# Substitutions in a nanobody directed at a gliding motility regulatory protein

A site that mixes exposed hydrophobic side chains with charged ones poses a chemical problem: a binder must cover the nonpolar surface closely without cutting polar groups off from water or a hydrogen-bonding partner. The target here, a gliding motility regulatory protein from Oxalobacteraceae, presents such a site. All structures and binding outcomes described below come from computation, not from measurement.

Target sequence, possibly a single domain of the protein: MHTADVCTTQKAAEILGISVTSVQQLVEAGVIEAWKTKGGHRRIPLAAVEAYKGNPGQPGQDQRAARASRPAPSGRPPSILVIEDNPIERALYEKQIGSWDLQAGLRFCENGYQALMEIARDQPDILLADIIMEGIDGYEVIRTILADPLLADMHIAMLSSLTQEELEERGGVPPGVVFFAKPVNYDELRGYLRACCAGHARRNSLAA

Starting nanobody: EVQLVESGGGLVQAGGSLRLSCVASGITSSMSLAAWYRQPPGNERDWVATILGPLSAYADSVKGRFTVSRDNAKNTLYLQMNSLEPEDTATYYCWDNANKIWGQGTLVTVSS

Here is the predicted structure of the unmutated complex.
């Protein structure tokens, strides 16, 4: 007796390590394939869940995937990692930041677990993080990075819709971290990212 | 010279346990951001677990069964693997972010 090769949004959320709401948003945005039953429940192919889990947002090239474990060469362009669980906001960030000609790599992750994986795989030069993350506490990630002298040169910006009172309850904005209230003022973000990328280029030329 | 050496791999029956070690030599600081990866035969290297200071994260396929830990005094990263399944068969590699280096790998074979 075969079980179906599909799952519910709840099971997909468990497999992906994200909220049910996030799965629903991905399905509604068409990032993950799904359909509704006669009873109105969503069915998601397990293959679609696994494909998203293995390469969120971008299918890799075979040659690039085969070389993913190699150390990055020194002197490469700056790398930006954005932690944002809302797929609509990720798409907006990708469009906006991509239009600014920063000549920077741009990657996304959806939660603190993915963030740890991505940081270990390829340490970013710039981290843009919503402090409200599923799984691992965003404040704890930031504090841990700032406390490590080998990571302390990373530029970190917090993006959040938290009120000032809510920020203070969580410990406020750590020293050396820049804060952007949501909805993000993209002119201010552009200026910040341009400054970070210019500093990165200057540091690379001085290393010679 | 900085080097990572994995050990502890071997043949184990399904349901069994192994503990992998990754010893760093030539490093003067702890492995504060480090990870375990695995490469199943004929496949690409997959992420298994990451440790960042007191924080850890796991691939869903190993969550609840594997535990990453670190002994700073010994400059050693560990991977405790419990309830092993045949699909856990792979060469396991450690990665140290500070030095951007991989270990040589240790083979784990899980038999039915």
């Amino acid at each position: 007796m075969h079980t179906a090769d599909v799952c519910t949004t709840q099971k997909a959320a468990e497999i992906l390590g994200i909220s049910v709401t996030s799965v629903q948003q991905l399905v509604e945005a068409g990032v993950i394939e799904a359909w509704k039953t006669k009873g109105g429940h969503r069915r998601i192919p397990l293959a679609a869940v696994e494909a998203y889990k293995g390469n969120p947002g971008q299918p890799g090239q075979d040659q690039r995937a085969a070389r993913a474990s190699r150390p990055a060469p020194s002197g490469r362009p700056p790398s930006i990692l954005v932690i944002e669980d809302n797929p609509i906001e990720r798409a907006l960030y990708e469009k906006q930041i991509g239009s600014w000609d920063l000549q920077a790599g741009l990657r996304f992750c959806e939660n603190g677990y993915q963030a740890l994986m991505e940081i270990a795989r390829d340490q970013p030069d710039i981290l843009l993080a919503d402090i409200i993350m599923e799984g691992i506490d965003g404040y704890e990630v930031i504090r841990t990075i700032l406390a490590d002298p080998l990571l302390a040169d990373m530029h970190i910006a917090m993006l959040s819709s938290l009120t000032q009172e809510e920020l203070e309850e969580r410990g406020g904005v750590p020293p050396g971290v820049v804060f952007f209230a949501k909805p993000v003022n993209y002119d201010e973000l552009r200026g910040y990212l341009r400054a970070c990328c210019a500093g990165h280029a200057r540091r690379n030329s001085l290393a010679a | 010279e900085v080097q990572l050496v994995e050990s502890g791999g071997g043949l184990v029956q399904a349901g069994g346990s192994l503990r992998l070690s990754c010893v760093a030599s030539g490093i003067t600081s702890s492995m504060s951001l480090a990870a375990w990866y695995r490469q199943p035969p004929g496949n690409e290297r997959d992420w298994v677990a990451t440790i960042l200071g007191p924080l850890s994260a796991y691939a869903d396929s190993v969550k609840g069964r594997f535990t990453v830990s670190r002994d700073n005094a010994k400059n050693t990263l560990y991977l405790q693997m419990n309830s092993l399944e045949p699909e856990d068969t792979a060469t396991y590699y450690c990665w140290d972010n500070a030095n951007k280096i991989w270990g040589q790998g240790t083979l784990v074979t899980v038999s039915s």

Numbering runs sequentially along each chain and follows no antibody scheme. The site spans helical target residues 113–121 and 140–145, together with nearby loops.

In the starting model, the binder's CDR1 places Leu33 against target Ile119, Ala120 and Leu151. In CDR2, Leu52 meets target Leu116 and Thr144, while Leu55 meets Ile136, Glu140 and Val141. Binder Ser32, Trp95 and Asn97 hydrogen-bond to target Asp148, the Ala120 backbone and Gln123, respectively.

Each candidate is compared with the baseline, the best design up to that point. Substituted positions always belong to the binder.

## 1. Gly53→Ala/Leu55→Val

Predicted binding after Gly53→Ala/Leu55→Val is weaker. In the baseline, Gly53 only grazes target Thr144, and Leu55 lies against target Ile136, Glu140 and Val141. The candidate cannot be placed reliably. Valine may have too little reach, or alanine may strain the CDR2 turn, but the effects cannot be separated. The starting design remains the baseline.

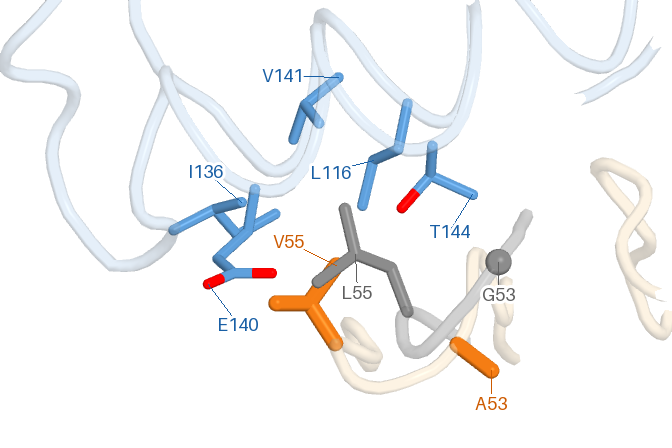
Gly53→Ala/Leu55→Val near target Ile136, Glu140, Val141 and Thr144, with old side chains gray, new ones orange and target residues blue. In every panel, a dashed line is a polar contact in that particular model; only those that persist from model to model count as bonds in the text.

## 2. Pro54→His

The Pro54→His variant is expected to bind about as tightly as the baseline. Proline at this CDR2 position brushes target Glu140 and Thr144, whereas histidine brushes only Thr144. The binder shifts, bringing its Leu55 against Thr144. Position 54 appears peripheral enough to accept a larger, polar ring, but proline is retained.

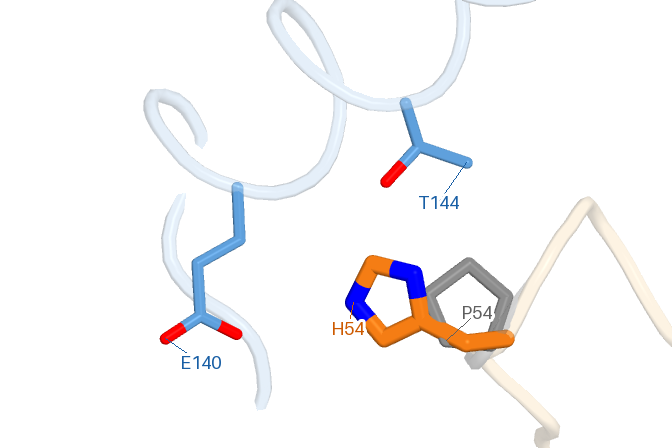
Pro54→His beside target Glu140 and Thr144.

## 3. Leu33→Ile

The binder bearing Leu33→Ile outperforms the baseline in predicted binding. Isoleucine keeps the contacts with target Ile119 and Ala120 but gives up Leu151, and the binder settles differently, with its Ser32 against target Leu150. Moving the branch closer to the backbone preserves size and hydrophobicity, and may suit the shape of this helix face better. This candidate becomes the baseline.

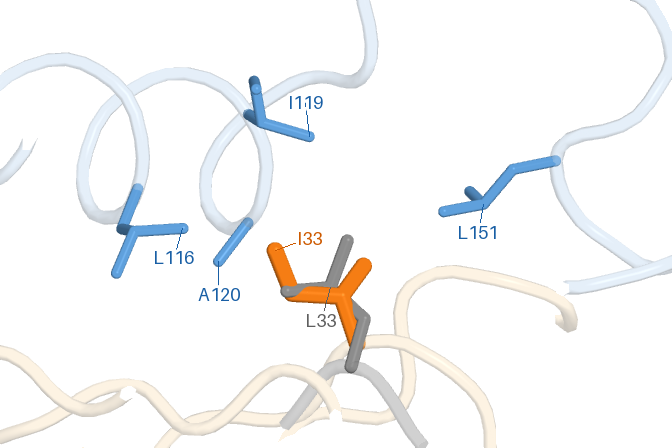
Leu33→Ile among target Leu116, Ile119, Ala120 and Leu151.

## 4. Leu52→Ala/Pro54→His

On the modelled evidence, Leu52→Ala/Pro54→His is a large loss for binding. Leu52 bridges target Leu116 and Thr144, which lie on separate helices, while Pro54 has only marginal contacts. No dependable complex emerges for the candidate, and it is set aside. The earlier tolerance of histidine casts suspicion on the alanine, although this pair alone cannot settle the matter.

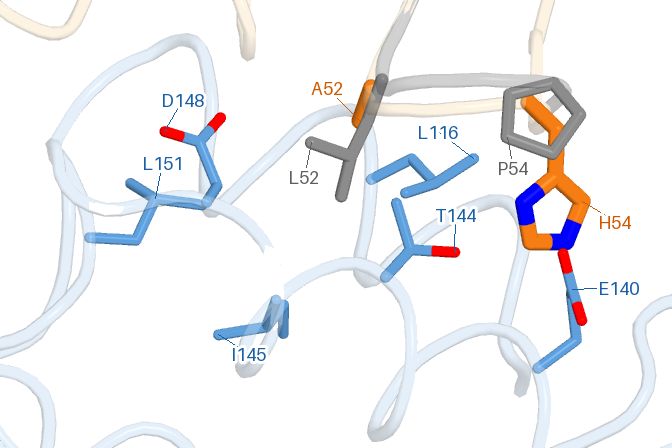
Leu52→Ala/Pro54→His, overlaid on the baseline pose, near target Leu116, Glu140 and Thr144.

## 5. Leu52→Ala

Binding after Leu52→Ala alone is predicted to be much weaker. The binder again lacks a well-defined position, so this substitution is sufficient to produce a loss like that of the preceding pair. A methyl group probably cannot fill the space between target Leu116 and Thr144. Leucine stays.

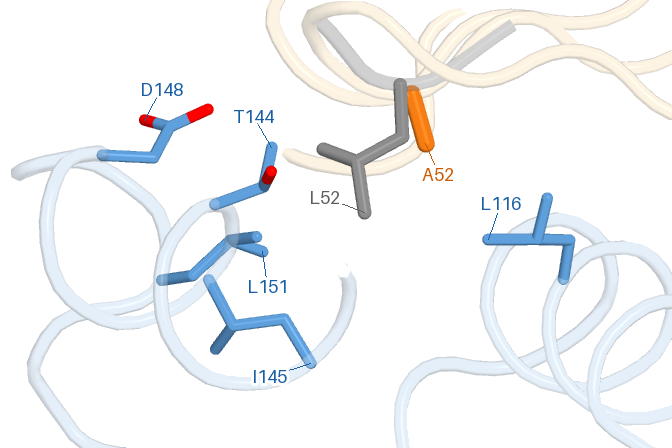
Leu52→Ala, overlaid on the baseline pose, near target Leu116, Thr144 and Ile145.

## 6. Leu55→Pro

One would expect the Leu55→Pro variant to bind far more weakly than the baseline. Leucine's fit against target Ile136, Glu140 and Val141 gives way to an uncertain placement. Proline has less reach and, directly after binder Pro54, would sharply restrict the loop backbone. Either effect could contribute, and the substitution is dropped.

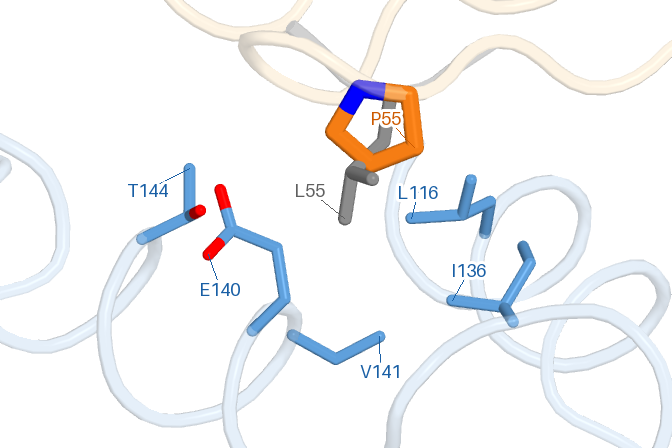
Leu55→Pro, overlaid on the baseline pose, facing target Ile136, Glu140 and Val141.

## 7. Ile33→Phe

The binder bearing Ile33→Phe falls far short of the baseline in the predictions. Isoleucine sits against target Ile119 and Ala120, but with phenylalanine no credible arrangement is found. Both side chains are hydrophobic, so the likely difficulty is fitting a broad, rigid ring so close to the helix. Isoleucine is kept.

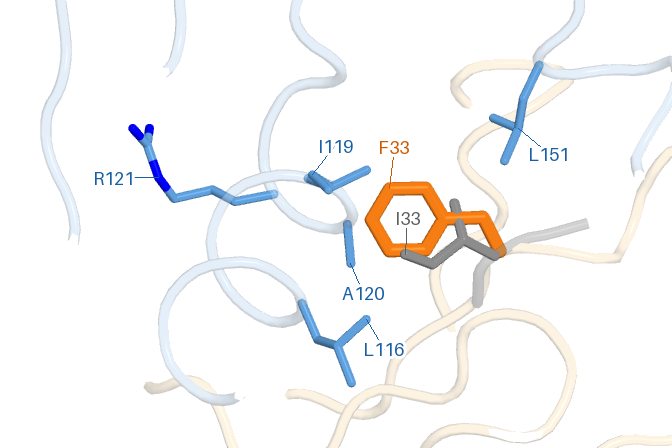
Ile33→Phe, overlaid on the baseline pose, near target Ile119, Ala120 and Leu151.

## 8. Ile33→Lys/Leu52→Gln

Computationally, Ile33→Lys/Leu52→Gln is a major setback for binding. The original residues cover target Ile119 and Ala120, and Leu116 and Thr144, respectively, and the candidate has no reliable binding mode. Burying a charge and an amide on this largely nonpolar surface would plausibly cost hydration with little return. Neither substitution can be blamed individually, and neither is kept.

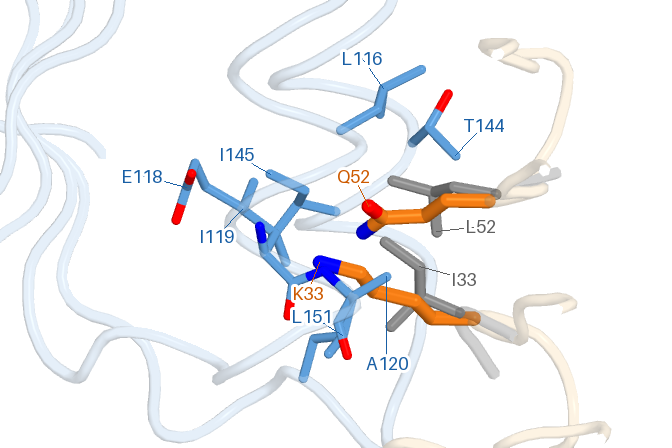
Ile33→Lys/Leu52→Gln, overlaid on the baseline pose, near target Leu116, Ile119, Ala120 and Thr144.

## 9. Gly53→Ser/Leu55→Ile

Predicted binding after Gly53→Ser/Leu55→Ile is much weaker. Glycine's light touch on target Thr144 and leucine's contacts with Ile136, Glu140 and Val141 are replaced by an unresolved interface. As in candidate 1, the turn loses its glycine while position 55 gains a β-branched residue, so backbone strain and poor side-chain fit both remain possible. The baseline stands.

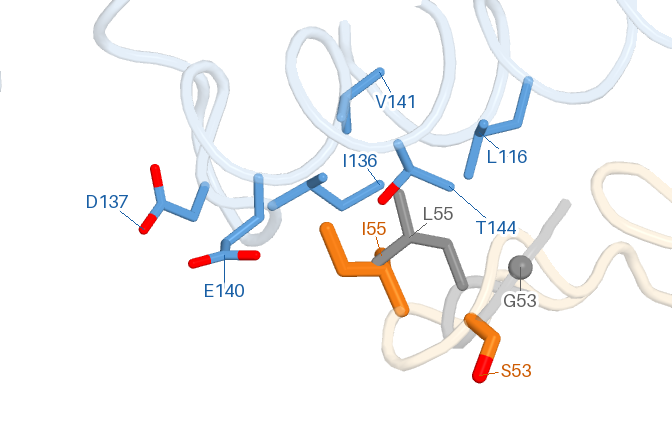
Gly53→Ser/Leu55→Ile near target Ile136, Glu140, Val141 and Thr144.

## 10. Pro54→His

With Ile33 now in place, the Pro54→His variant is expected to bind about as tightly as the baseline. Where proline merely skims target Glu140 and Thr144, histidine lies against Glu140 and hydrogen-bonds to it. The binder also moves, and its Ala98 loses contact with target Leu150. That loss may offset the new bond, or an exposed hydrogen bond may simply be worth little. Proline remains.

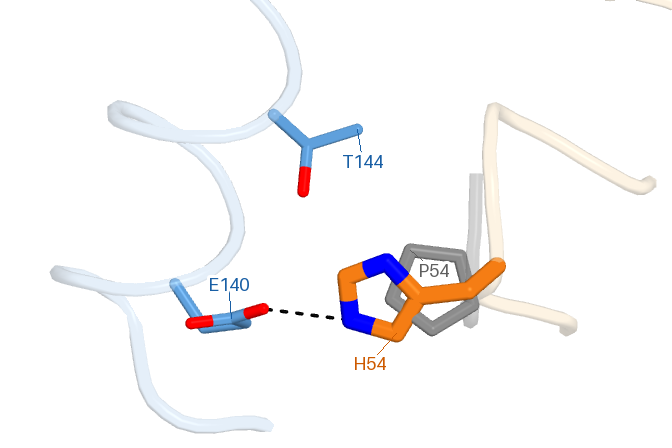
Pro54→His alongside target Glu140 and Thr144.

## 11. Leu52→Asn

The binder bearing Leu52→Asn is predicted to underperform the baseline by a wide margin. The bridge between target Leu116 and Thr144 gives way to a poorly defined complex. Asparagine branches like leucine but is smaller and polar. Together with the alanine result, this suggests a need for nonpolar bulk, and leucine is retained.

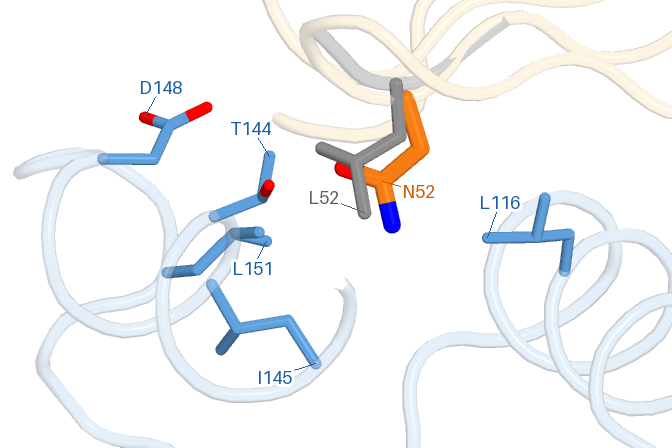
Leu52→Asn, overlaid on the baseline pose, near target Leu116, Thr144 and Ile145.

## 12. Ser56→Ile

The models indicate that Ser56→Ile is a gain for binding. Both residues only graze target Tyr113 and Leu116, so direct contact does not explain the result. Elsewhere, binder Leu52 gains target Ile119, Leu55 gains Leu116, and Ile33 trades Ile119 for Leu150. Binder Ser32 leaves Leu150, and Asn97 loses its hydrogen bond to target Gln123.

Isoleucine's more restricted backbone may help seat the neighboring CDR2 leucines. This candidate, carrying Ile33 and Ile56, becomes the baseline.

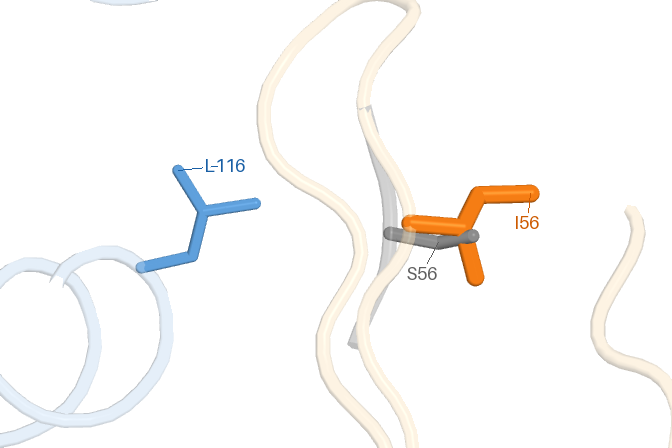
Ser56→Ile beside target Leu116.

## 13. Ile33→Phe

Predicted binding after Ile33→Phe is much weaker than for the new baseline. Ile33 now lies among target Ala120, Asp148, Leu150 and Leu151, and phenylalanine again leaves the binder without a convincing placement. The rearranged surroundings seem no more able to accommodate a ring, so isoleucine stays.

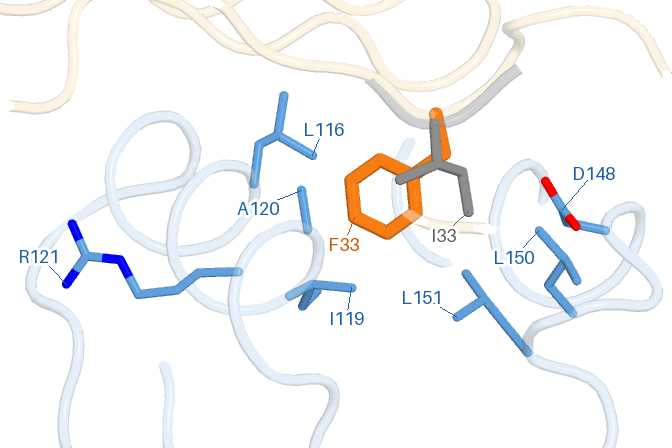
Ile33→Phe, overlaid on the baseline pose, among target Ala120, Asp148, Leu150 and Leu151.

## 14. Leu55→Pro

The Leu55→Pro variant is expected to bind far more weakly than this baseline. Leucine here reaches target Leu116 and Thr144 as well as Ile136, Glu140 and Val141, while the proline variant cannot be positioned with confidence. Ile56 apparently does not compensate for the shorter side chain or constrained backbone. The candidate is discarded.

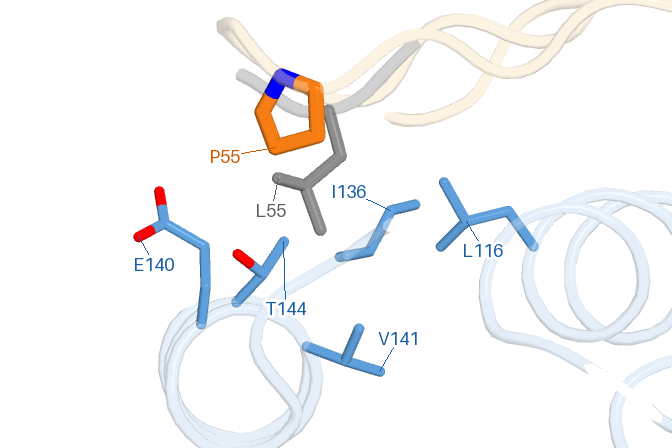
Leu55→Pro, overlaid on the baseline pose, near target Leu116, Ile136, Val141 and Thr144.

## 15. Ile33→Asn

The binder bearing Ile33→Asn greatly underperforms the baseline in computed binding. Isoleucine's contacts with target Ala120, Asp148, Leu150 and Leu151 have no trustworthy counterpart in the candidate. An amide could in principle bond to Asp148, but the other neighbors are nonpolar and probably favor hydrocarbon. Isoleucine is retained.

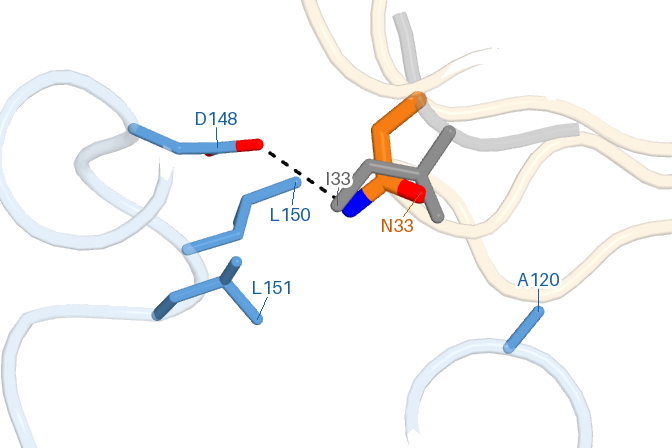
Ile33→Asn among target Ala120, Asp148, Leu150 and Leu151.

## 16. Leu55→Phe

By the predictions, Leu55→Phe is a severe loss for binding. Leucine fits among target Leu116, Ile136, Glu140, Val141 and Thr144, whereas phenylalanine yields no dependable fit. Because hydrophobicity is preserved, the result suggests that this recess also selects for size and shape. The baseline is unchanged.

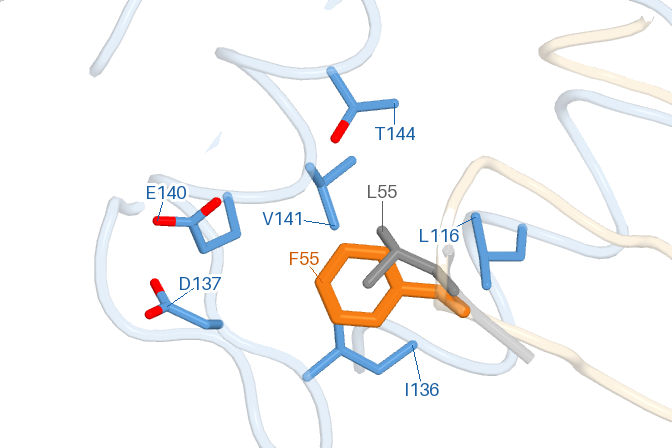
Leu55→Phe among target Leu116, Ile136, Glu140, Val141 and Thr144.

## 17. Leu55→Gly/Ile56→Trp

Modelled binding after Leu55→Gly/Ile56→Trp is much weaker. Glycine removes the side chain from the recess beside target Val141, and tryptophan adds bulk where isoleucine only skirted target Tyr113 and Leu116. The resulting complex is uncertain. Losing leucine is a plausible cause, but the tryptophan is not tested separately. Neither substitution is adopted.

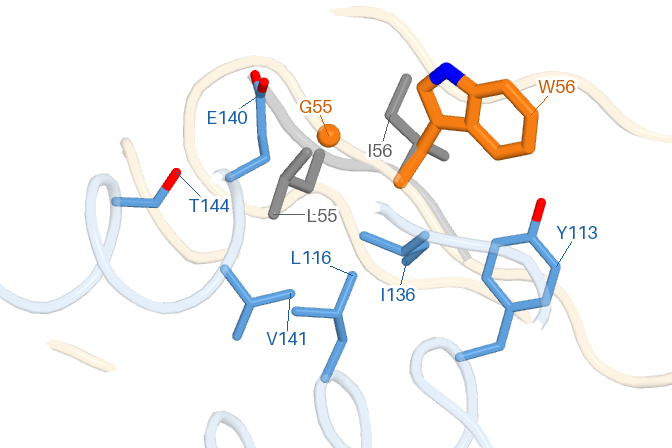
Leu55→Gly/Ile56→Trp, overlaid on the baseline pose, near target Tyr113, Leu116, Ile136 and Val141.

## 18. Asn97→Gly/Ala98→Pro

One would expect the Asn97→Gly/Ala98→Pro variant to bind much more tightly than the baseline. In CDR3, Asn97's hydrogen bond to the target Ala120 backbone is replaced by one from the Gly97 backbone to target Gln123. Ala98 touches only target Leu150, whereas Pro98 lies against Asp148, Leu150 and Leu151.

The binder shifts, so that its Ile33 gains target Thr144, Leu52 gains Val141 and Pro54 meets Glu140. Ile33 relinquishes Leu150 and Leu151, and binder Ser32 loses its hydrogen bond to Asp148. Glycine may permit a turn that presents the proline ring to the target's leucines, but the benefit can be assigned only to the pair. Both substitutions are kept.

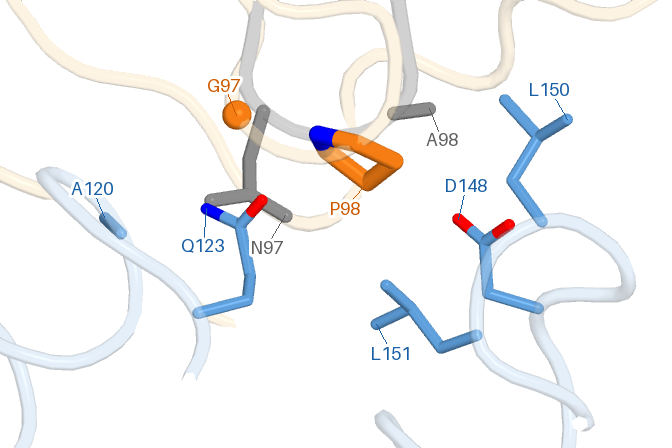
Asn97→Gly/Ala98→Pro, with the previous binder overlaid on the new pose, near target Gln123, Asp148, Leu150 and Leu151.

## The resulting design

The best design overall is candidate 18, which carries Leu33→Ile/Ser56→Ile/Asn97→Gly/Ala98→Pro. Its interface is modelled with confidence, and its predicted binding is far better than that of the starting nanobody.

Final sequence: EVQLVESGGGLVQAGGSLRLSCVASGITSSMSIAAWYRQPPGNERDWVATILGPLIAYADSVKGRFTVSRDNAKNTLYLQMNSLEPEDTATYYCWDGPNKIWGQGTLVTVSS

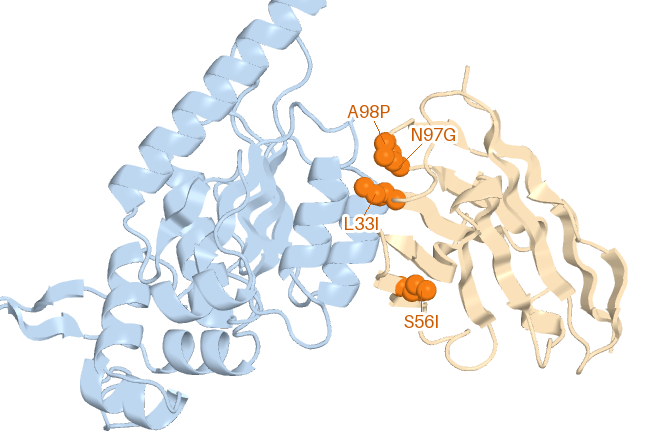
The whole final complex, with the target pale blue, the binder pale orange and side chains that differ from the start shown as orange spheres.

## What the target asks of a binder

The predictions favor a core of medium-sized aliphatic side chains. Binder Leu52 covers target Leu116, Ile119, Val141 and Thr144, and Leu55 covers Leu116, Glu140 and Val141. Position 33, against target Ala120 and Thr144, does better with isoleucine than leucine. Isoleucine is also preferred to serine at position 56, apparently for indirect reasons.

In CDR3, the models favor Gly97 and Pro98 together, providing a backbone hydrogen bond to target Gln123 and a nonpolar ring against Leu150 and Leu151. Binder Trp47, Thr50 and Ala57 extend the interface over target Tyr113, Leu116 and Met117, while Trp95 and Lys100 hydrogen-bond to the Ala120 backbone and Gln123, respectively. The requirements of these supporting positions are untested.

The predictions argue against phenylalanine or asparagine at binder position 33, alanine or asparagine at 52, and proline or phenylalanine at 55. Gly53 is prudently retained, although it is only ever replaced together with Leu55. Position 54 accepts histidine, but even a new hydrogen bond there brings no predicted gain. Overall, the models favor closely fitted hydrocarbon in the center of the site, with polar contacts at its rim.